The target is a right-handed beta helix domain-containing protein from unclassified viruses.

Target sequence: MSFNILAKDSSIASVDGVEVDEGAKVLIAATEASGVYVSNVNVGRGATSMVIASKGSGAIVRNCDLAHGAVSVCASNPSEEEVKAILAAYWK

Starting minibinder: NEAKKIAKKLKRLIRESHKAIEKDDSLEKFIKLYKELMKTYKDAQKILKKIDPSDKKLKNYLEILIETAKNELKKLKKKIKEKKEELHH

Computed backbone of the complex, before any changes:
């Protein structure tokens, strides 16, 4: 799985001003007791923005605007099966 | 300042808790970490309310540390429960 932004090993990342172009997909993740703060996200037509926190991590997403057909997913410590389901539904 | 000090302490305890969980440490270690992280988590929540709203970088930084600590506390609680059940036949 490719990540556009990955915070791992107890690190903290702050991402502001994310523009997801029409039809594009962005994955932002925090793992291994990490944290990611994502703000001011504009998700274009048919685009996908996905923020996943795992293994004791935290994620905060604020001020997300969705165009027609856009998807924004924020998952906190999902099971392996939940991740597979989310990817199957929204990440082709 | 008070917010920076509590943030540093939260980050340390989060990392120590994660490492203890990864190596499946002792029940005693998990209980000690849970108590320390819970107290620090609660203190951090109080301090967060005092941060000047104009200092958005510090506020956001502490907010995500608090959220991360919350999830680590859940994992520690689960480990404590599991370890206690292992002590009974």
């Amino acid at each position: 799985m490719s990540f556009n932004i990955l915070a791992k090993d107890s690190s903290i990342a702050s991402v502001d001003g994310v523009e997801v172009d029409e039809g594009a997909k962005v994955l932002i993740a925090a793992t291994e007791a990490s944290g990611v703060y994502v703000s001011n996200v504009n998700v274009g037509r048919g685009a996908t923005s996905m923020v996943i926190a795992s293994k004791g991590s935290g994620a905060i997403v604020r001020n997300c605007d969705l165009a027609h057909g856009a998807v924004s997913v924020c998952a906190s410590n999902p099971s392996e099966e939940e991740v597979k389901a989310i990817l199957a539904a929204y990440w082709k | 300042n008070e917010a920076k000090k509590i943030a540093k302490k939260l980050k340390r305890l989060i990392r120590e808790s994660h490492k203890a969980i990864e190596k499946d440490d002792s029940l005693e270690k998990f209980i000690k970490l849970y108590k320390e992280l819970m107290k620090t988590y609660k203190d951090a929540q109080k301090i967060l309310k005092k941060i000047d709203p104009s200092d958005k970088k510090l506020k956001n930084y502490l907010e995500i540390l608090i959220e991360t600590a919350k999830n680590e506390l859940k994992k520690l609680k689960k480990k404590i429960k599991e370890k206690k059940e292992e002590l009974h036949h």

All structures here are computer models, and every effect on binding is predicted from them rather than measured.

## Mutant 1

Q: Binder Arg15 pairs with target Asp9, Ile64 and Glu67 cover target strands around Ile60, and Lys75 touches target Lys55 and Gly56. With Arg15Tyr, Ile64Glu, Glu67Ile and Lys75Met, is the binder at least as good as the start?

A: No, it is predicted to fall far short, with no reliable placement on the target. Burying a charge at position 64 is one plausible cause.

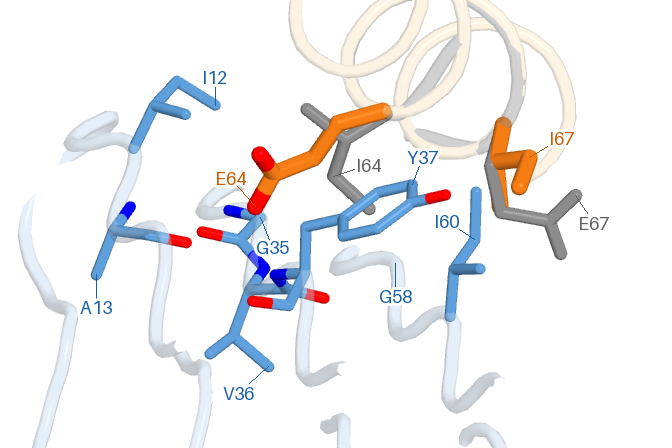
Ile64Glu and Glu67Ile overlaid on the earlier pose near target Ile12, Tyr37 and Ile60, with old side chains gray, new ones orange and target residues blue. Here and below, any dashes link polar atoms that lie close in one sampled model; the description keeps to bonds found in a majority of the models.

## Mutant 2

Q: Binder Lys11 grazes target Ser10, and His18 rests on target Glu32 and Ala33. Do Lys11Leu and His18Asn make the binder less sticky?

A: Yes, far less sticky in the prediction. No convincing complex forms, so contacts cannot tell us why.

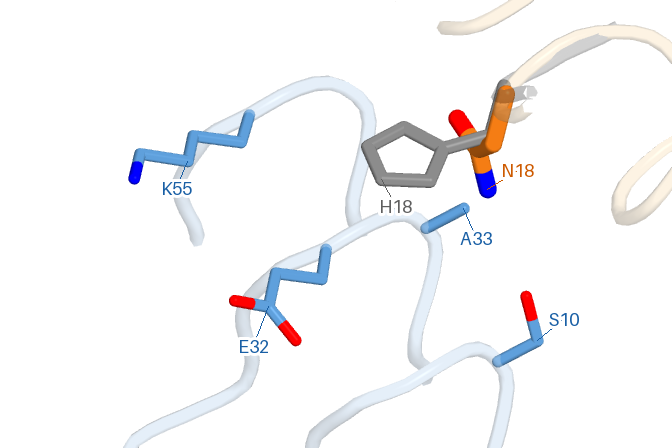
His18Asn overlaid on the earlier pose near target Glu32 and Ala33.

## Mutant 3

Q: Binder His18 and Thr68 both touch target Ala33. Do His18Val and Thr68Tyr give a stronger binder or a weaker one?

A: A much weaker one is predicted, with its position uncertain. Tyrosine may be too bulky to lie so near the target's loops.

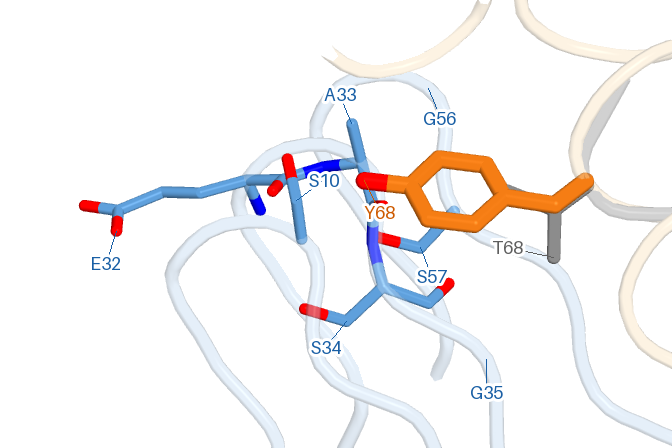
Thr68Tyr overlaid on the earlier pose near target Ala33 and Ser57.

## Mutant 4

Q: Binder Ile14 touches target Ala33, and Asn60 hydrogen-bonds to target Tyr37. If the start acquires Ile14Phe and Asn60Asp, which way does binding move?

A: Sharply downward, the model predicts, and the docking is unreliable. Phenylalanine might crowd the loop, or aspartate's charge might suit the aromatic neighbor poorly.

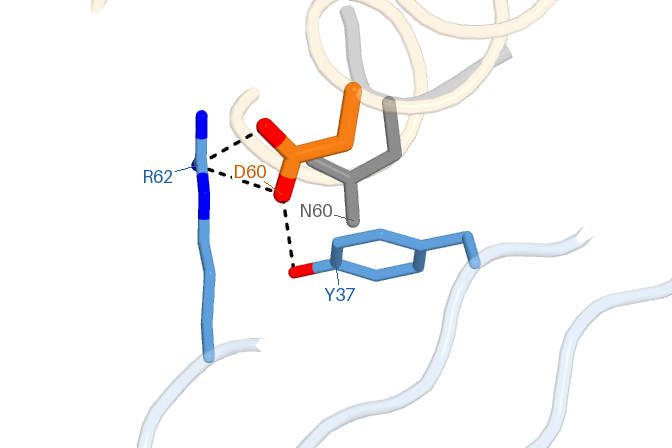
Asn60Asp beside target Tyr37 and Arg62.

## Mutant 5

Q: Binder His18 lies against target Glu32 and Ala33, while Glu72 skims target Ala33, Lys55 and Gly56. Up, down or flat: where do His18Asn and Glu72Gln take binding?

A: Up, by a large predicted margin, making this the current lead. Asn18 keeps contact with target Ala33, and Gln72 settles against target Ala33 and Gly56, hydrogen-bonding to the glycine's backbone. Unlike glutamate, glutamine can donate a hydrogen bond, which may explain the gain, though neither swap is tested alone.

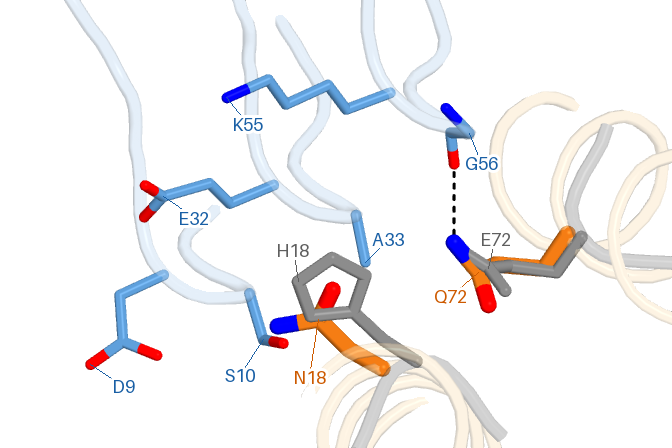
His18Asn and Glu72Gln near target Glu32, Ala33 and Gly56.

## Mutant 6

Q: Binder Tyr61 touches target Ile12, Glu63 pairs with target Arg62, and Ile64 and Glu67 cover the target's strands. What do Tyr61Asp, Glu63Leu, Ile64Gly and Glu67Arg do to affinity?

A: They lower predicted affinity greatly, leaving no dependable complex. Glycine probably hollows out the hydrophobic contact and loosens the helix, though any of the swaps could contribute.

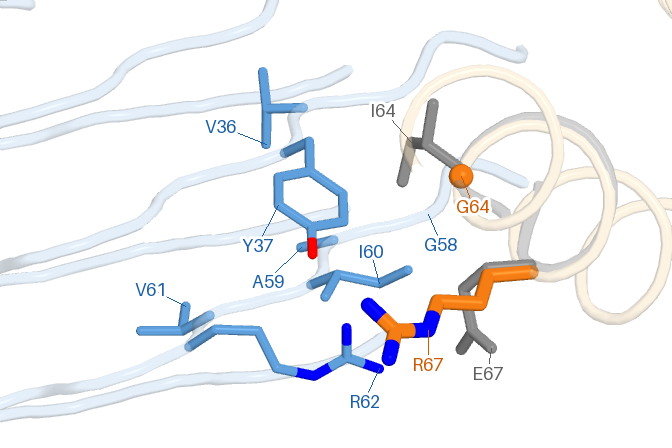
Ile64Gly and Glu67Arg overlaid on the earlier pose near target Tyr37, Ile60 and Arg62.

## Mutant 7

Q: Binder Arg15, Asn18 and Asn60 meet target Asp9, Ala33 and Tyr37 respectively, while Lys75 now only brushes the target. Does a mutant with Arg15Lys, Asn18Arg, Asn60Pro and Lys75Val measure up to the current lead?

A: Yes, it is predicted to match it, but does not replace it. Arg18 takes over the salt bridge to target Asp9, and Pro60 touches target Tyr37 without a hydrogen bond. New bonds from binder Glu67 and Asn71 to target Ser76 may offset the losses.

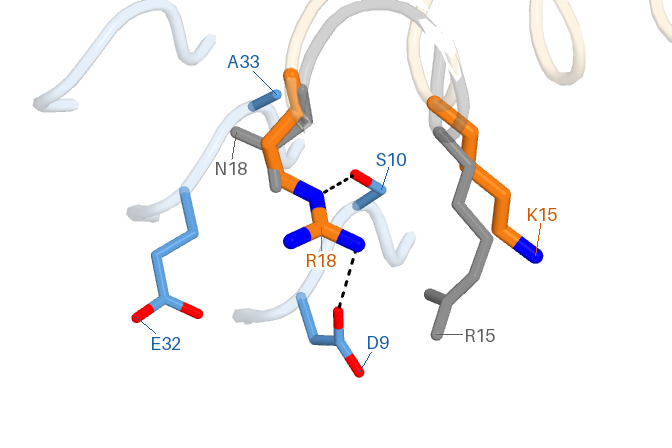
Asn18Arg and Arg15Lys near target Asp9, Ser10 and Glu32.

## Mutant 8

Q: Binder Arg15 pairs with target Asp9, Tyr61 and Leu65 press on target Ile12, and Asn71 bonds to the backbone of target Ser57. Is the binder less sticky with Arg15Gly, Tyr61Asn, Leu65Ala and Asn71Gln?

A: Yes, it is expected to be much less sticky, and finds no clear seat. Smaller side chains probably leave target Ile12 poorly covered.

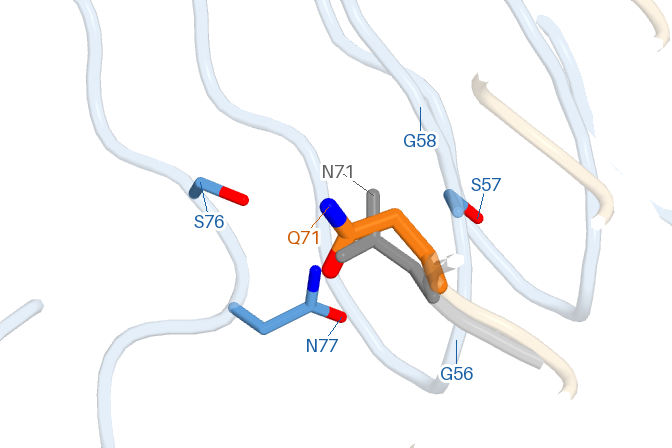
Asn71Gln overlaid on the earlier pose near target Ser57 and Ser76.

## Mutant 9

Q: Binder Glu63 forms a salt bridge with target Arg62, and Asn71 lies along target Gly56 and Ser57. Is the binder stronger or weaker with Glu63Pro and Asn71Val?

A: Much weaker, as computed. Pro63 loses the salt bridge, and Val71 touches target Gly56 but loses the backbone bond to Ser57. Proline may also distort the helix, which could explain why binder Asn60 loses its bond to target Tyr37.

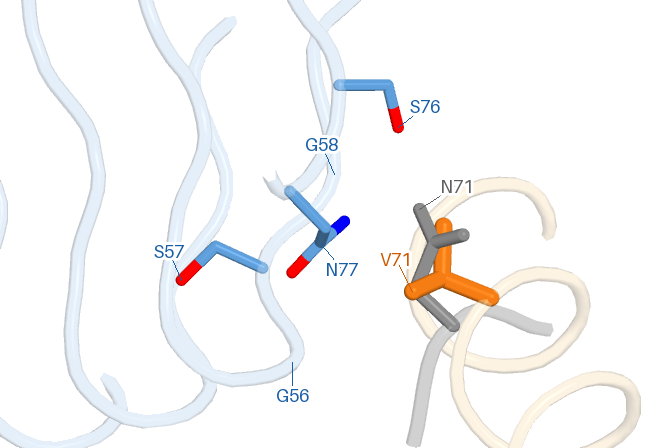
Asn71Val beside target Gly56 and Ser57.

## Mutant 10

Q: Binder Asn60, Tyr61, Glu63 and Glu67 reach target Tyr37, Ile12, Arg62 and Ile60 respectively. If the current lead acquires Asn60His, Tyr61Met, Glu63Asp and Glu67Asp, where does binding go?

A: Far downward in the prediction, with no trustworthy arrangement to inspect. The aspartates keep the charge but may lack the reach, and they favor helices less than glutamate does.

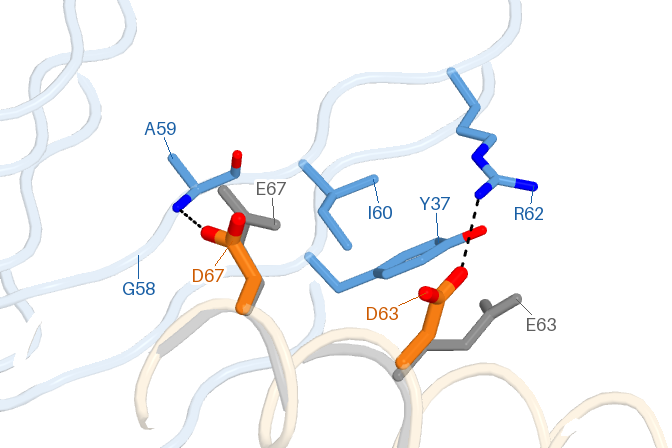
Glu67Asp and Glu63Asp near target Ile60 and Arg62.

## Mutant 11

Q: Binder Glu63 pairs with target Arg62, and Asn71 bonds to target Ser57. Is binding up, down or flat with Glu63Gln and Asn71His?

A: Down, the model predicts. His71 hydrogen-bonds to target Ser76 and Asn77 instead, while neutral Gln63 loses the salt bridge. The new bonds apparently do not repay what is given up.

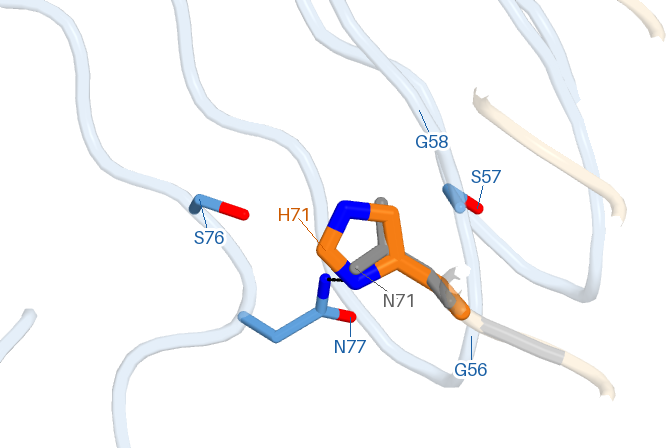
Asn71His near target Ser57, Ser76 and Asn77.

## Mutant 12

Q: Binder Ile14, Thr68 and Gln72 surround target Ala33, and Glu67 lies on target Gly58 and Ile60. What do Ile14Val, Glu67Met, Thr68Ile and Gln72Ile do to affinity?

A: They lower modelled affinity steeply. Met67 and Ile68 still nestle against the target, but Val14 hardly reaches it, and Ile72 loses the bond to the backbone of target Gly56. That loss is a reasonable suspect, though it is not isolated.

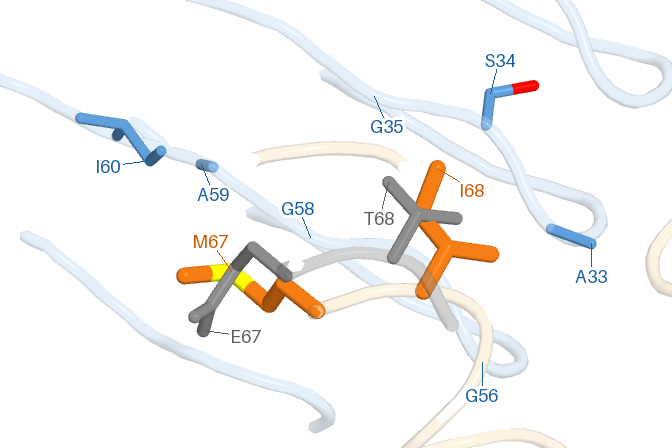
Thr68Ile and Glu67Met near target Ala33, Ser34 and Ile60.

## Mutant 13

Q: Binder Asn18 touches target Ala33, and Ile64 spans target Ile12, Gly35 to Tyr37, and Gly58 to Ile60. Do Asn18Asp and Ile64Val leave the binder at least as good as the current lead?

A: No, its predicted binding falls short. Val64 reaches only target Ile12, Gly35 and Val36, while Asp18 stays on target Ala33. Repulsion between the aspartate and nearby target Glu32 may contribute.

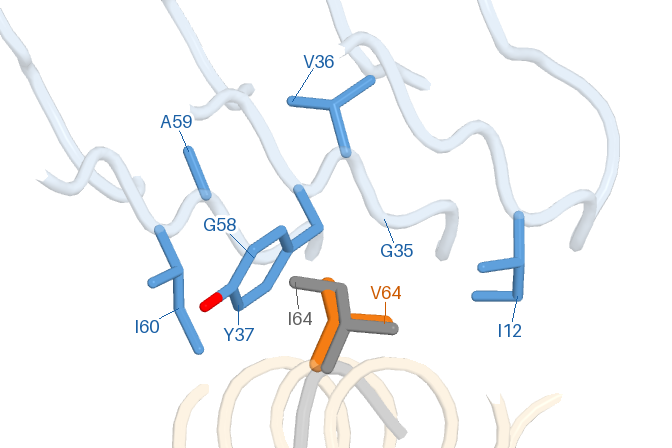
Ile64Val near target Ile12, Gly35 and Val36.

## Mutant 14

Q: Binder Arg15 and Asn60 bond to target Asp9 and Tyr37 respectively, Ile64 spans the target's strands, and Lys75 skims target Lys55 and Gly56. Do Arg15Lys, Asn60Arg, Ile64Val and Lys75Asn make the binder less sticky?

A: No, it is predicted to be stickier, and becomes the current lead. Lys15 gives up the salt bridge, while Arg60 and Val64 rest on target Tyr37. Binder Asn75, Asn71 and Thr68 gain hydrogen bonds to target Asn77, Ser76 and the Gly58 backbone respectively, which may drive the improvement. Valine at 64 is evidently tolerable in this company.

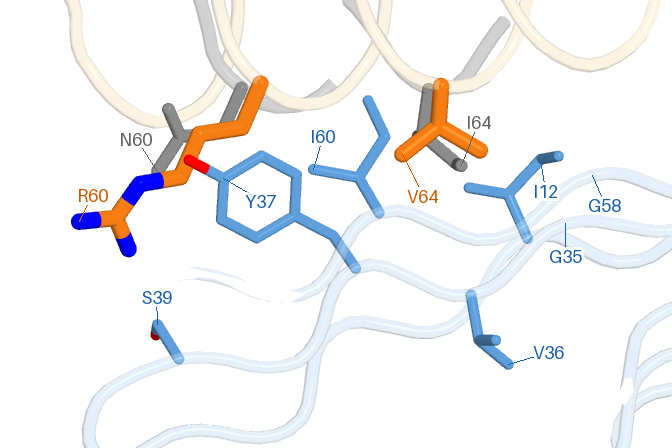
Ile64Val and Asn60Arg near target Ile12 and Tyr37.

## Mutant 15

Q: Binder Ile14 touches target Ala33, Tyr41 has no lasting target contact, Thr68 bonds to target Gly58, and Lys74 grazes target Asn77. Do Ile14Asn, Tyr41Arg, Thr68Ile and Lys74Glu give a stronger binder or a weaker one?

A: A stronger one, by prediction, and it becomes the current lead. Ile68 fits against target Ile12 and Ala33 to Gly35, and Glu74 hydrogen-bonds to target Asn77. Asn14 and Arg41 make little or no contact, so the added packing and bond seem the likelier causes. Thr68Ile also appears in mutant 12, a reminder that a losing combination does not condemn each swap.

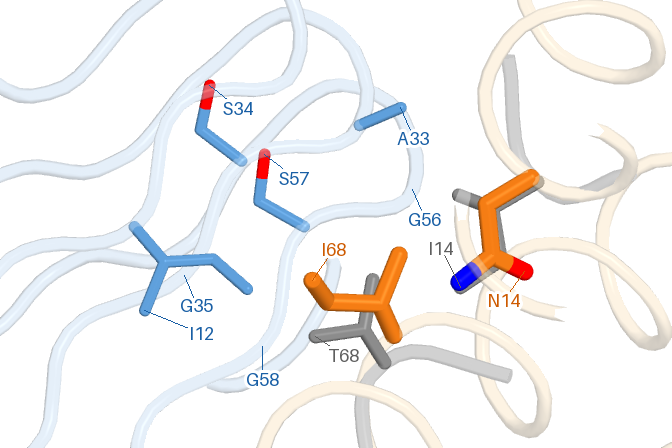
Thr68Ile and Ile14Asn near target Ile12, Ala33 and Ser34.

## Mutant 16

Q: Binder Asn18 and Ile68 touch the target loop around Ala33, Gln72 bonds to the backbone of target Lys55 and Gly56, and Asn75 bonds to target Asn77. With Asn18Glu, Ile68Gln, Gln72Ala and Asn75Val, which way would binding move?

A: Steeply downward, as modelled, so the current lead stands. Glu18 and Gln68 find new bonds to the target's backbone, but Ala72 loses steady contact and Val75 only brushes target Asn77. Losing those polar anchors and the isoleucine's packing probably outweighs the gains.

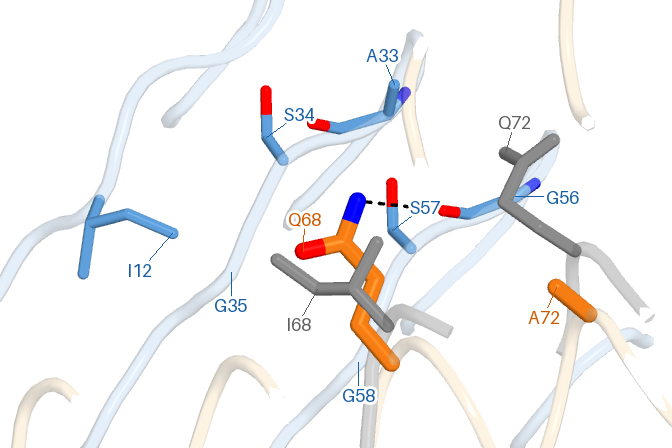
Ile68Gln and Gln72Ala near target Ala33, Gly56 and Ser57.

## What the target wants

The best design is mutant 15, which also carries the swaps of mutants 5 and 14 and is predicted to bind far better than the start.

Final sequence: NEAKKIAKKLKRLNKESNKAIEKDDSLEKFIKLYKELMKTRKDAQKILKKIDPSDKKLKRYLEVLIEIAKNQLENLKKKIKEKKEELHH

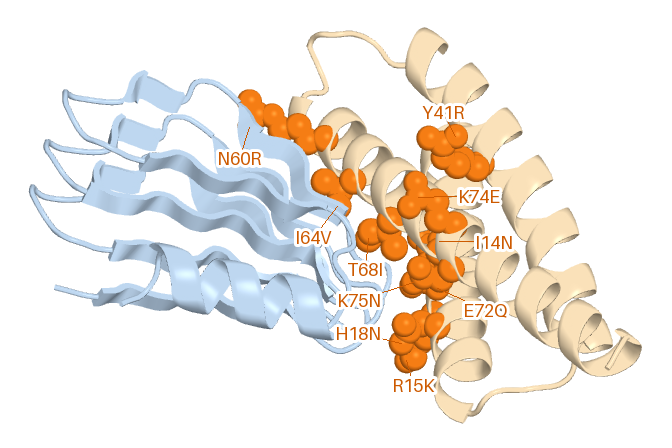
The final complex, with the target pale blue, the binder pale orange and side chains that differ from the start as orange spheres.

The predictions favor an interface carried mainly by the binder's third helix. Its Tyr61, Val64, Leu65 and Ile68 form a hydrophobic patch around target Ile12, flanked by Arg60 on target Tyr37 and Glu67 on target Gly58. Further along, they favor hydrogen-bonding side chains: Asn71 and Gln72 for the target's backbone from Lys55 to Ser57, and Asn71, Glu74 and Asn75 for target Ser76 and Asn77. On the first helix, neutral Asn18 sits against target Glu32 and Ala33. Salt bridges to target Asp9 and Arg62 appear dispensable.

Because swaps always come in groups, the warnings are tentative. The predictions disfavor charge or glycine at binder position 64, smaller side chains around target Ile12, acidic residues at binder position 18, and nonpolar replacements for the amides at 71 and 72.